Side-chain swaps in a nanobody against archaeal translation initiation factor 2 subunit beta

The target, from archaeal translation initiation factor 2 subunit beta: MVEYEKLLERAYSMLPSKSSSGGRFEMPVVESFTQGNKTIIKNFDEISQQLRREPKELLKYLSKELAVPVTVEGGRAVLQGRFNDRFLNEKLQRYVKLCVFCKECGKADTKIVEVEKGVKMVVCEACGARFPVRV

The starting binder, a 118-residue nanobody: EVQLVESGGGLVQPGRSLTLSCAASGFTSGIGTAGWYRQAPGKQRELVAAISDFRTRYADSVKGRFTISRDNAKNSIYLQMNSLRPEDTALYYCARDDDTYVFITVVWGQGTQVTVSS

Backbone model:
Amino acid sequence: MVEYEKLLERAYSMLPSKSSSGGRFEMPVVESFTQGNKTIIKNFDEISQQLRREPKELLKYLSKELAVPVTVEGGRAVLQGRFNDRFLNEKLQRYVKLCVFCKECGKADTKIVEVEKGVKMVVCEACGARFPVRV
Amino acid sequence: EVQLVESGGGLVQPGRSLTLSCAASGFTSGIGTAGWYRQAPGKQRELVAAISDFRTRYADSVKGRFTISRDNAKNSIYLQMNSLRPEDTALYYCARDDDTYVFITVVWGQGTQVTVSS
């Protein structure tokens, strides 16, 4: 009980301050297990929906960030390497910080658009701000 | 039809070097994330080295000895293996996710045998 509450409190303290105070956004948490030399993210489809990102876009980020081939099967991501939940959550939190939150207003109502070949921007639908990203 | 074909394996003495090549065909995009895996007799397939737009990754057992690279113009992935040891003996596979078809499957080659024998 006490240890779980401390872990939950730490998770909330890791969220950006602009979005942590009762906003609509809730940080998804990776649920995974290893199977041989693979890692399966069980709730991948739910994470994509919570972040309002296409599964393909999030898979491409994970493939690049983890440097392993990835696939999706039945709403689950399959990674061709061994990773624990802590590491995967760290990578997801980085994605959210860099690619999901608006740097002007702090809201997560954003999308990624490609303005030129290889040049991507985050566009905030709440305030209209635009920021370049590397994804 | 997408394919990966490995080459460059063979029998070598300990301490020597080999370069493995993996030629890709039928893909509509350049090489994104790709890797080399190996499987020794009686063991599970394990990651050796992988490369993406962001970084490289190596198994601890090969760090400092092996180097992965890719050449998008030649649609090829390479593994330079230096200071080879008998425990590097395995069937080496290249693998790549298929971002052209919405990540439905991982594409694997047939493998190339590396045997390191003293």

The site centers on a target helix carrying Lys56, Lys60, Ser63, Lys64 and Glu65, followed by a loop from Ala67 to Pro69 and a strand from Val70 to Val72. Target Gln80, Phe83 and Arg134 contribute from other loops. Numbering is sequential along each chain and follows no antibody scheme.

Nothing here is measured: every structure and outcome is predicted. Each variant is built from, and compared with, the best design so far, called the parent. All swaps are in the binder.

Binder Arg55 in CDR2 lies against target Glu65, forming a salt bridge and a hydrogen bond to its backbone, while binder Ala95 in CDR3 grazes target Pro69. What's the verdict on Arg55 to Pro with Ala95 to Val? Unfavorable: predicted binding is far weaker. The variant cannot be placed reliably on the target. Losing the charge pair is a plausible cause, though the two swaps are not separated here.

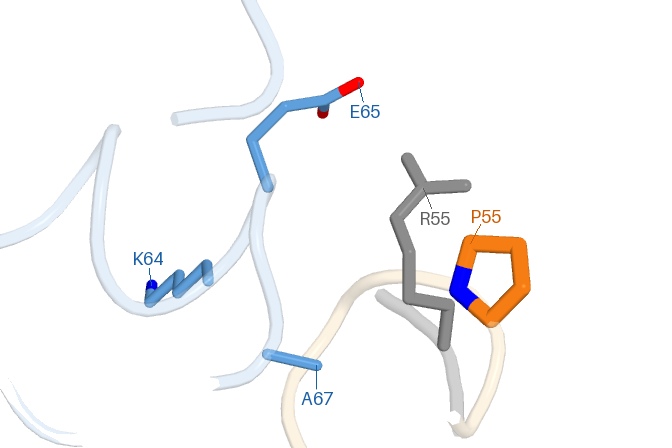
Arg55 to Pro, laid onto the parent's pose, with the old side chain gray, the new one orange, and target Lys64, Glu65 and Ala67 blue. The close-ups each come from a single predicted structure, whose polar contacts are dashed; the discussion ignores those that don't recur across predictions.

Is Arg55 to Gly alone, at that same contact with target Glu65, predicted to bind more tightly than the parent? No; modelled binding is far weaker, again with no dependable pose. This variant isolates position 55. Glycine has no side chain to reach the glutamate and also makes a loop more flexible, and either could contribute.

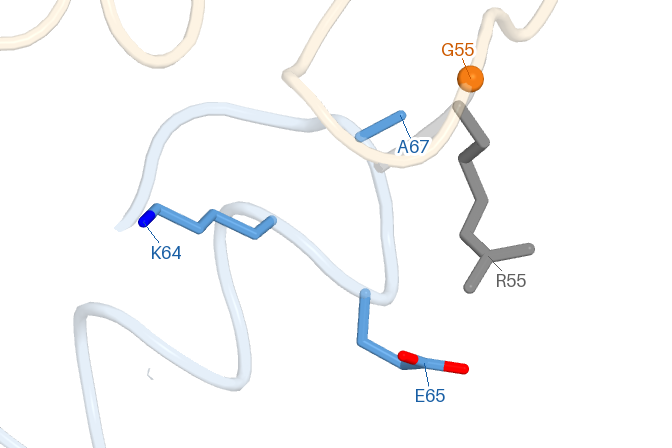
Arg55 to Gly beside target Lys64, Glu65 and Ala67.

Binder Asp97 in CDR3 rests on target Pro69 and hydrogen-bonds to target Ser63 and the Val70 backbone. What's the likely effect of Asp97 to Arg together with Ala95 to Tyr, beside the same proline? Likely a large loss in binding. No trustworthy pose emerges. Two much bigger side chains may crowd the target loop, but neither can be blamed individually.

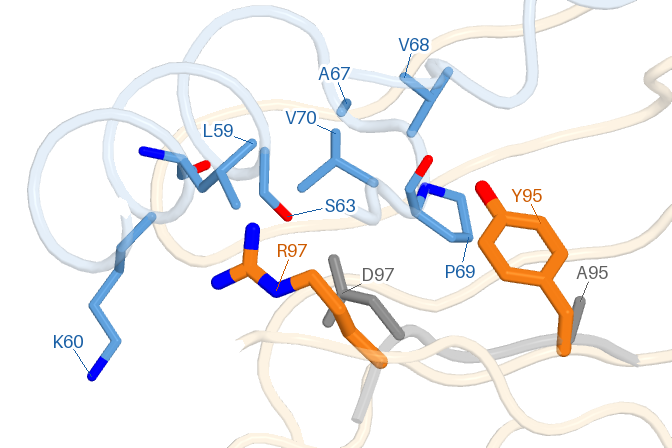
Asp97 to Arg and Ala95 to Tyr, laid onto the parent's pose near target Ser63, Pro69 and Val70.

Binder Phe54 in CDR2 sits against target Lys64, Glu65 and Arg134. Does Phe54 to Tyr strengthen the binder's hold? No, predicted binding stays roughly where it was, and Phe54 remains. Tyrosine keeps those contacts and adds a hydrogen bond to the target's Arg134 backbone. The ring probably does the useful work, since a new hydrogen bond may only replace one made with water.

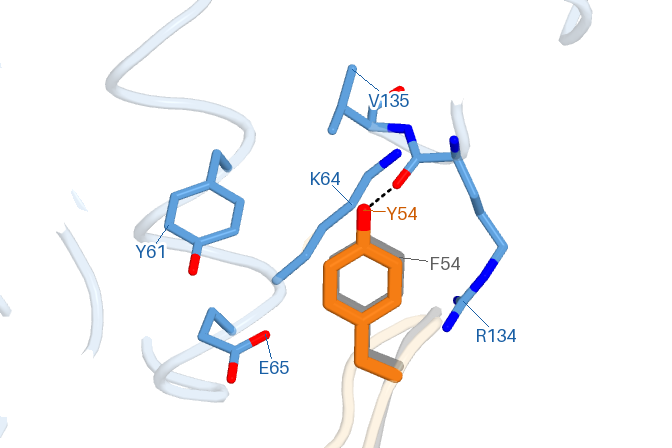
Phe54 to Tyr among target Tyr61, Lys64, Glu65, Arg134 and Val135.

Binder Ser52 in CDR2 touches target Lys64 and Ala67 and hydrogen-bonds to the lysine's backbone. What's the verdict on Ser52 to Thr? Unfavorable: computed binding is much weaker, and the binder's placement is uncertain. Threonine keeps a hydroxyl and adds only a methyl group, which suggests very little spare room here.

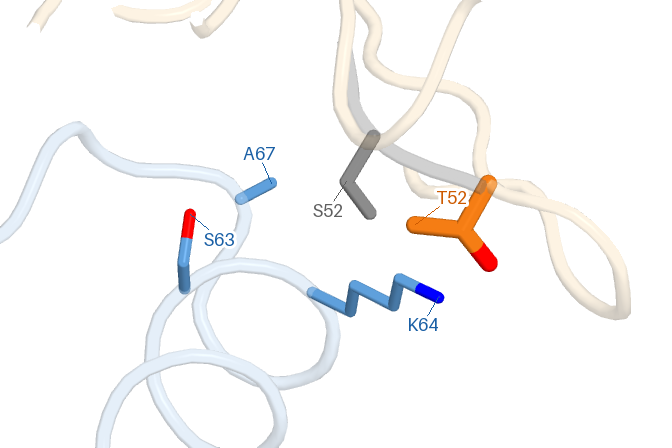
Ser52 to Thr beside target Ser63, Lys64 and Ala67.

Binder Ile31 in CDR1 makes no lasting contact with the target. Does the Ile31 to Thr variant bind more tightly than the parent? Yes, it is predicted to bind far more tightly, and it becomes the parent. Threonine makes no lasting contact either, although binder Phe54 now reaches target Tyr61. The contacts do not readily explain so large a gain; an indirect effect on loop shape is possible.

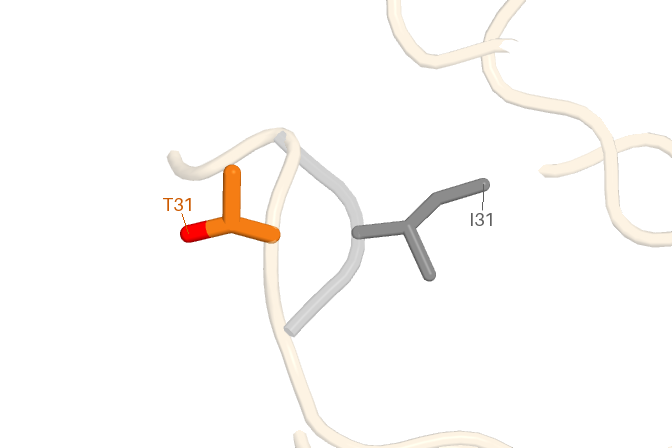
Ile31 to Thr, with no target residue near enough to draw.

What's the likely effect of Asp97 to Asn, where the aspartate meets target Ser63, Pro69 and Val70? Likely a gain in binding, and the swap is carried forward. Asparagine makes the same hydrogen bonds and still rests on the proline. A neutral amide of similar size may cost less to bury than a charged carboxylate.

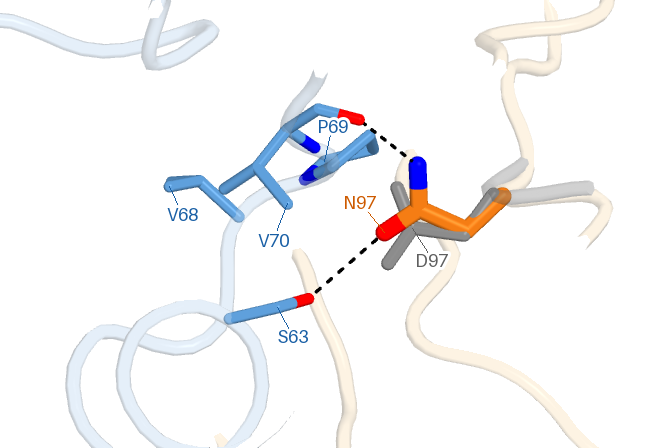
Asp97 to Asn beside target Ser63, Val68, Pro69 and Val70.

In the binder's CDR3, Asp98 has no persistent target contact, and Tyr101 hydrogen-bonds through its backbone to target Lys56. Does Asp98 to Tyr with Tyr101 to Pro strengthen the hold? Yes, predicted binding is stronger, and both swaps join the parent.

Binder Tyr98 finds no regular partner, and Pro101 only brushes target Lys56. That lysine now forms a salt bridge with binder Asp99 and bonds to the backbone of binder Thr100 in place of Asp99's, while binder Ile104 loses contact with target Leu59 and Val70. The loop seems to rearrange, but neither swap alone can take the credit.

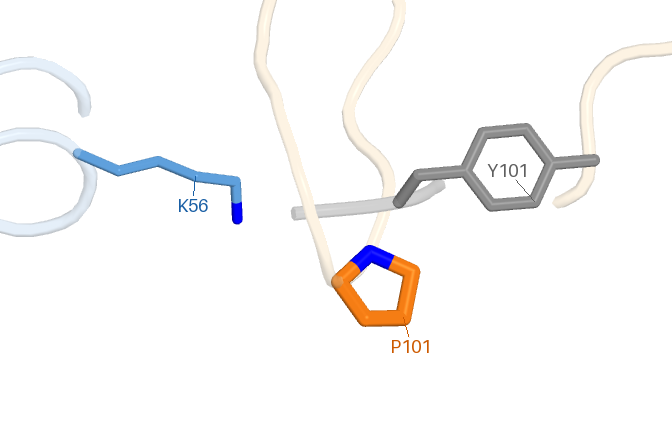
Tyr101 to Pro beside target Lys56.

In CDR1, binder Thr33 hydrogen-bonds to target Ser63 and lies against target Ala67, Val68 and Pro69, while binder Gly32 has no stable contact. What's the verdict on Gly32 to Asp with Thr33 to Ala? Unfavorable: weaker predicted binding. The alanine touches target Ser63, Val68 and Pro69 without the hydrogen bond, and the aspartate finds no lasting partner. The missing hydroxyl may matter, as may the loss of glycine's flexibility.

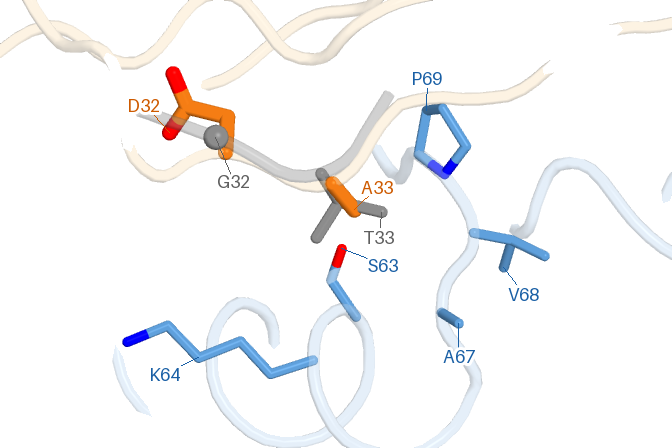
Thr33 to Ala and Gly32 to Asp near target Ser63, Ala67, Val68 and Pro69.

Binder Phe103 in CDR3, which spans the target's helix and strand in the starting design, only skims target Lys56 in the current parent. Does the Phe103 to Tyr variant bind more tightly? No, modelled binding is essentially unchanged, so Phe103 stays. Tyrosine skims the same lysine, and its hydroxyl apparently has little to engage.

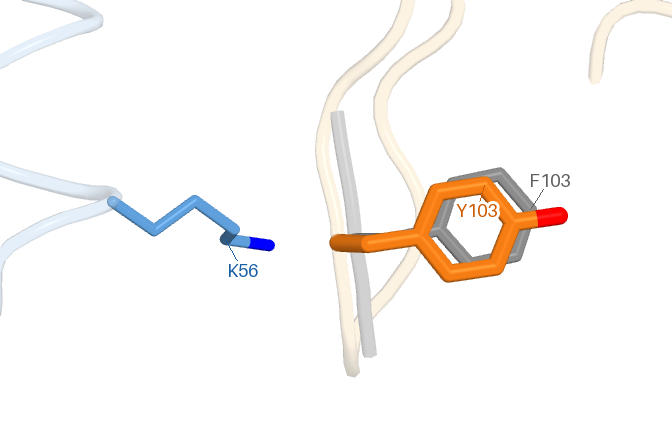
Phe103 to Tyr beside target Lys56.

Binder Arg55 still pairs with target Glu65, and binder Asp99 forms salt bridges with target Lys56 and Lys60. What's the likely effect of Arg55 to Leu with Asp99 to Asn? Likely a large loss in binding. Leucine touches target Ala67 instead, and asparagine manages just a hydrogen bond to target Lys56. A salt bridge gained between binder Asp53 and target Lys64 does not compensate. Both positions lose their charge pairs, which probably explains the drop, though each one's share is unknown.

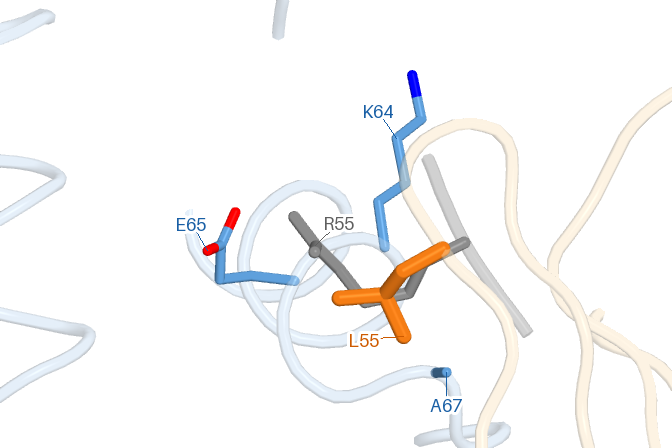
Arg55 to Leu beside target Lys64, Glu65 and Ala67.

Does Ser52 to Leu, replacing the serine tucked against target Lys64 and Ala67, strengthen the hold? No, predicted binding gets far weaker. Leucine touches the lysine but cannot hydrogen-bond to its backbone. Binder Phe54 also loses contact with target Tyr61 and Lys64, and binder Asp53 loses its backbone bond to target Arg134. As with threonine, extra bulk seems not to fit, and here it appears to displace neighboring residues.

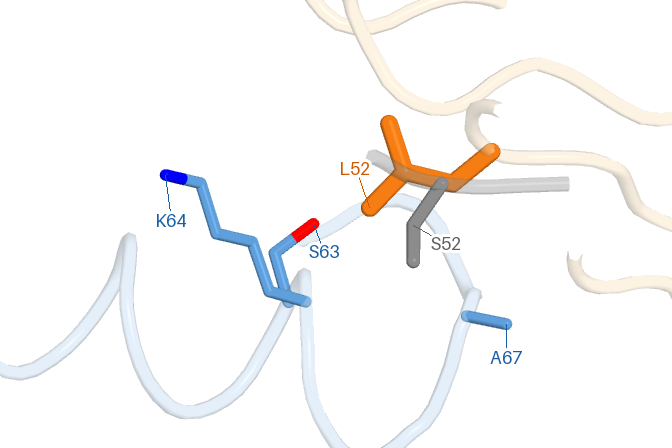
Ser52 to Leu beside target Ser63, Lys64 and Ala67.

Binder Val106 in CDR3 leans on target Pro69 and Val70. What's the verdict on Val106 to Thr? Indifferent: no real change in predicted binding, and the parent stands. Threonine touches target Pro69 and Gln80 and hydrogen-bonds with target Val70 and Thr71. Binder Ile104 trades a bond to target Thr71 for one to target Val72, and binder Thr105 gains one to Thr71. The richer network may only repay the cost of stripping water from these polar groups.

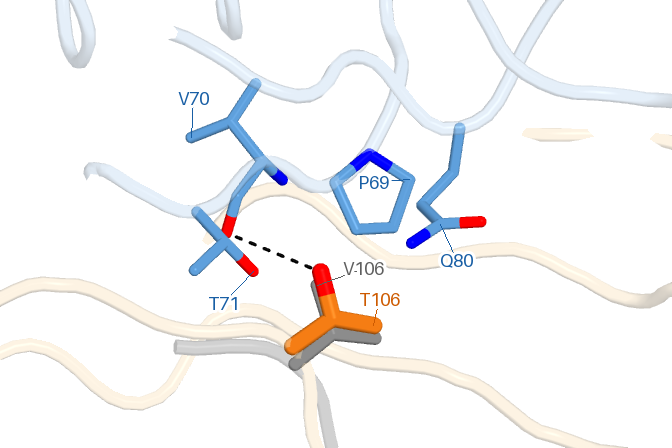
Val106 to Thr beside target Pro69, Val70, Thr71 and Gln80.

Binder Phe54 now nestles among target Tyr61, Lys64, Glu65, Arg134 and Val135. Does the Phe54 to Glu variant bind more tightly than the parent? No; computed binding is weaker. Glutamate keeps only the packing against target Lys64 and puts negative charge near target Glu65, while binder Arg55 comes close to the likewise positive target Lys91. Lost ring contacts and charge repulsion probably both count, consistent with tyrosine being tolerated here.

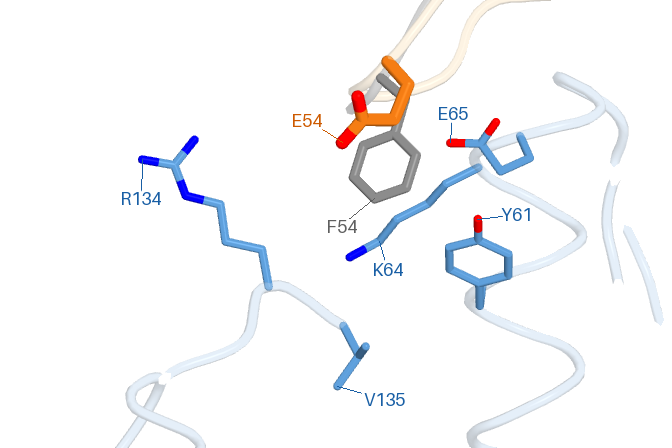
Phe54 to Glu among target Tyr61, Lys64, Glu65, Arg134 and Val135.

What's the likely effect of Asp99 to Glu, lengthening the side chain that bridges target Lys56 and Lys60? Likely no real change, so Asp99 is retained. Glutamate keeps both salt bridges and lies against both lysines, but also approaches the negative target Glu57. Either acid seems able to serve this positive patch.

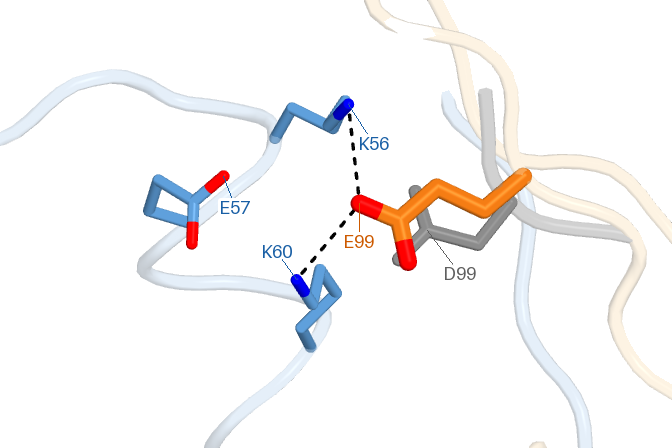
Asp99 to Glu, with the parent laid onto the new pose, near target Lys56, Glu57 and Lys60.

Does Phe103 to Gln, at the glancing contact with target Lys56, strengthen the hold? No, expected binding stays about level, and the parent is kept. Glutamine touches the lysine just as lightly. Together with the tyrosine result, this suggests that position 103 needs no ring in this parent.

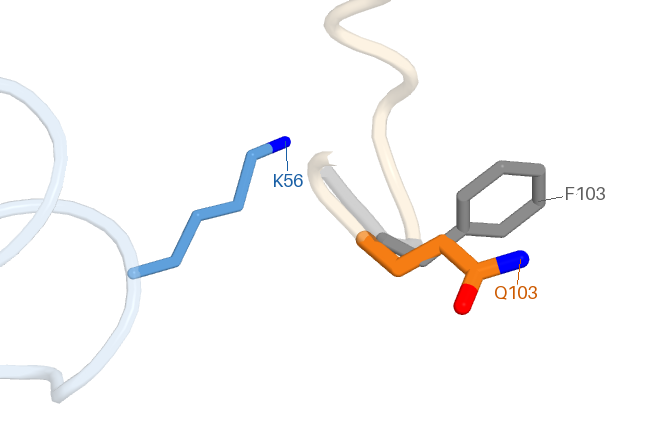
Phe103 to Gln beside target Lys56.

Binder Arg57 in CDR2 hydrogen-bonds to the backbone of target Leu66 and lies against target Phe83. What's the verdict on Arg57 to Glu? Unfavorable: modelled binding is weaker. Glutamate loses both contacts and touches target Ala67 instead. It is shorter than arginine and cannot donate a hydrogen bond to a backbone carbonyl, which plausibly explains the loss.

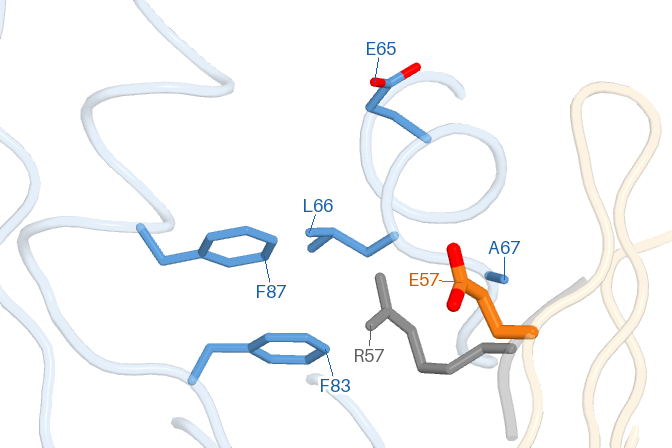
Arg57 to Glu near target Leu66, Ala67 and Phe83.

Binder Thr105 in CDR3 makes only faint contact with target Val70 and Thr71. Does the Thr105 to Ile variant bind more tightly than the parent? No, predicted binding is essentially unchanged, and the swap is dropped. Isoleucine's contact is equally faint, so its extra hydrophobic surface probably goes unused.

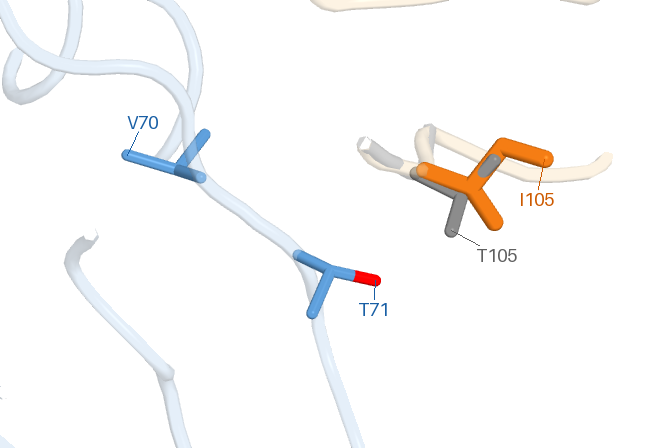
Thr105 to Ile beside target Val70 and Thr71.

The best design overall carries Ile31 to Thr, Asp97 to Asn, Asp98 to Tyr and Tyr101 to Pro. It is predicted to bind far better than the starting nanobody, and its interface is modelled with confidence.

Its sequence: EVQLVESGGGLVQPGRSLTLSCAASGFTSGTGTAGWYRQAPGKQRELVAAISDFRTRYADSVKGRFTISRDNAKNSIYLQMNSLRPEDTALYYCARNYDTPVFITVVWGQGTQVTVSS

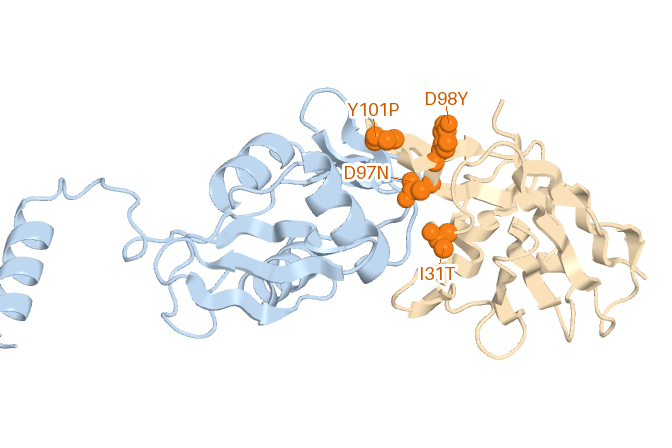
The whole final complex, with the target pale blue, the binder pale orange, and side chains that differ from the start as orange spheres.

Against this target, the predictions favor a closely fitted CDR2. That means a small serine at binder position 52 to bond with the target's Lys64 backbone, an aromatic ring at 54, an arginine at 55 to pair with target Glu65, and another at 57 to reach target Leu66 and Phe83.

Around target Ser63 and Pro69, they favor compact hydrogen-bonding side chains: neutral asparagine at binder position 97 and probably threonine at 33. An acid of either length at binder position 99 suits target Lys56 and Lys60. Binder Thr31 and the Tyr98 and Pro101 pair are favored despite little direct contact, so residues off the interface deserve attention too. Binder Tyr37 and Trp108 against target Gln80, and binder Asp53 and Ile104, also take part but are untested.

The predictions argue against added bulk at binder position 52, acids at 54 or 57, removing Arg55, and enlarging 95 and 97 together. Binder positions 103, 105 and 106 tolerate the swaps tried without benefit, and extra hydrogen bonds alone do not ensure stronger predicted binding.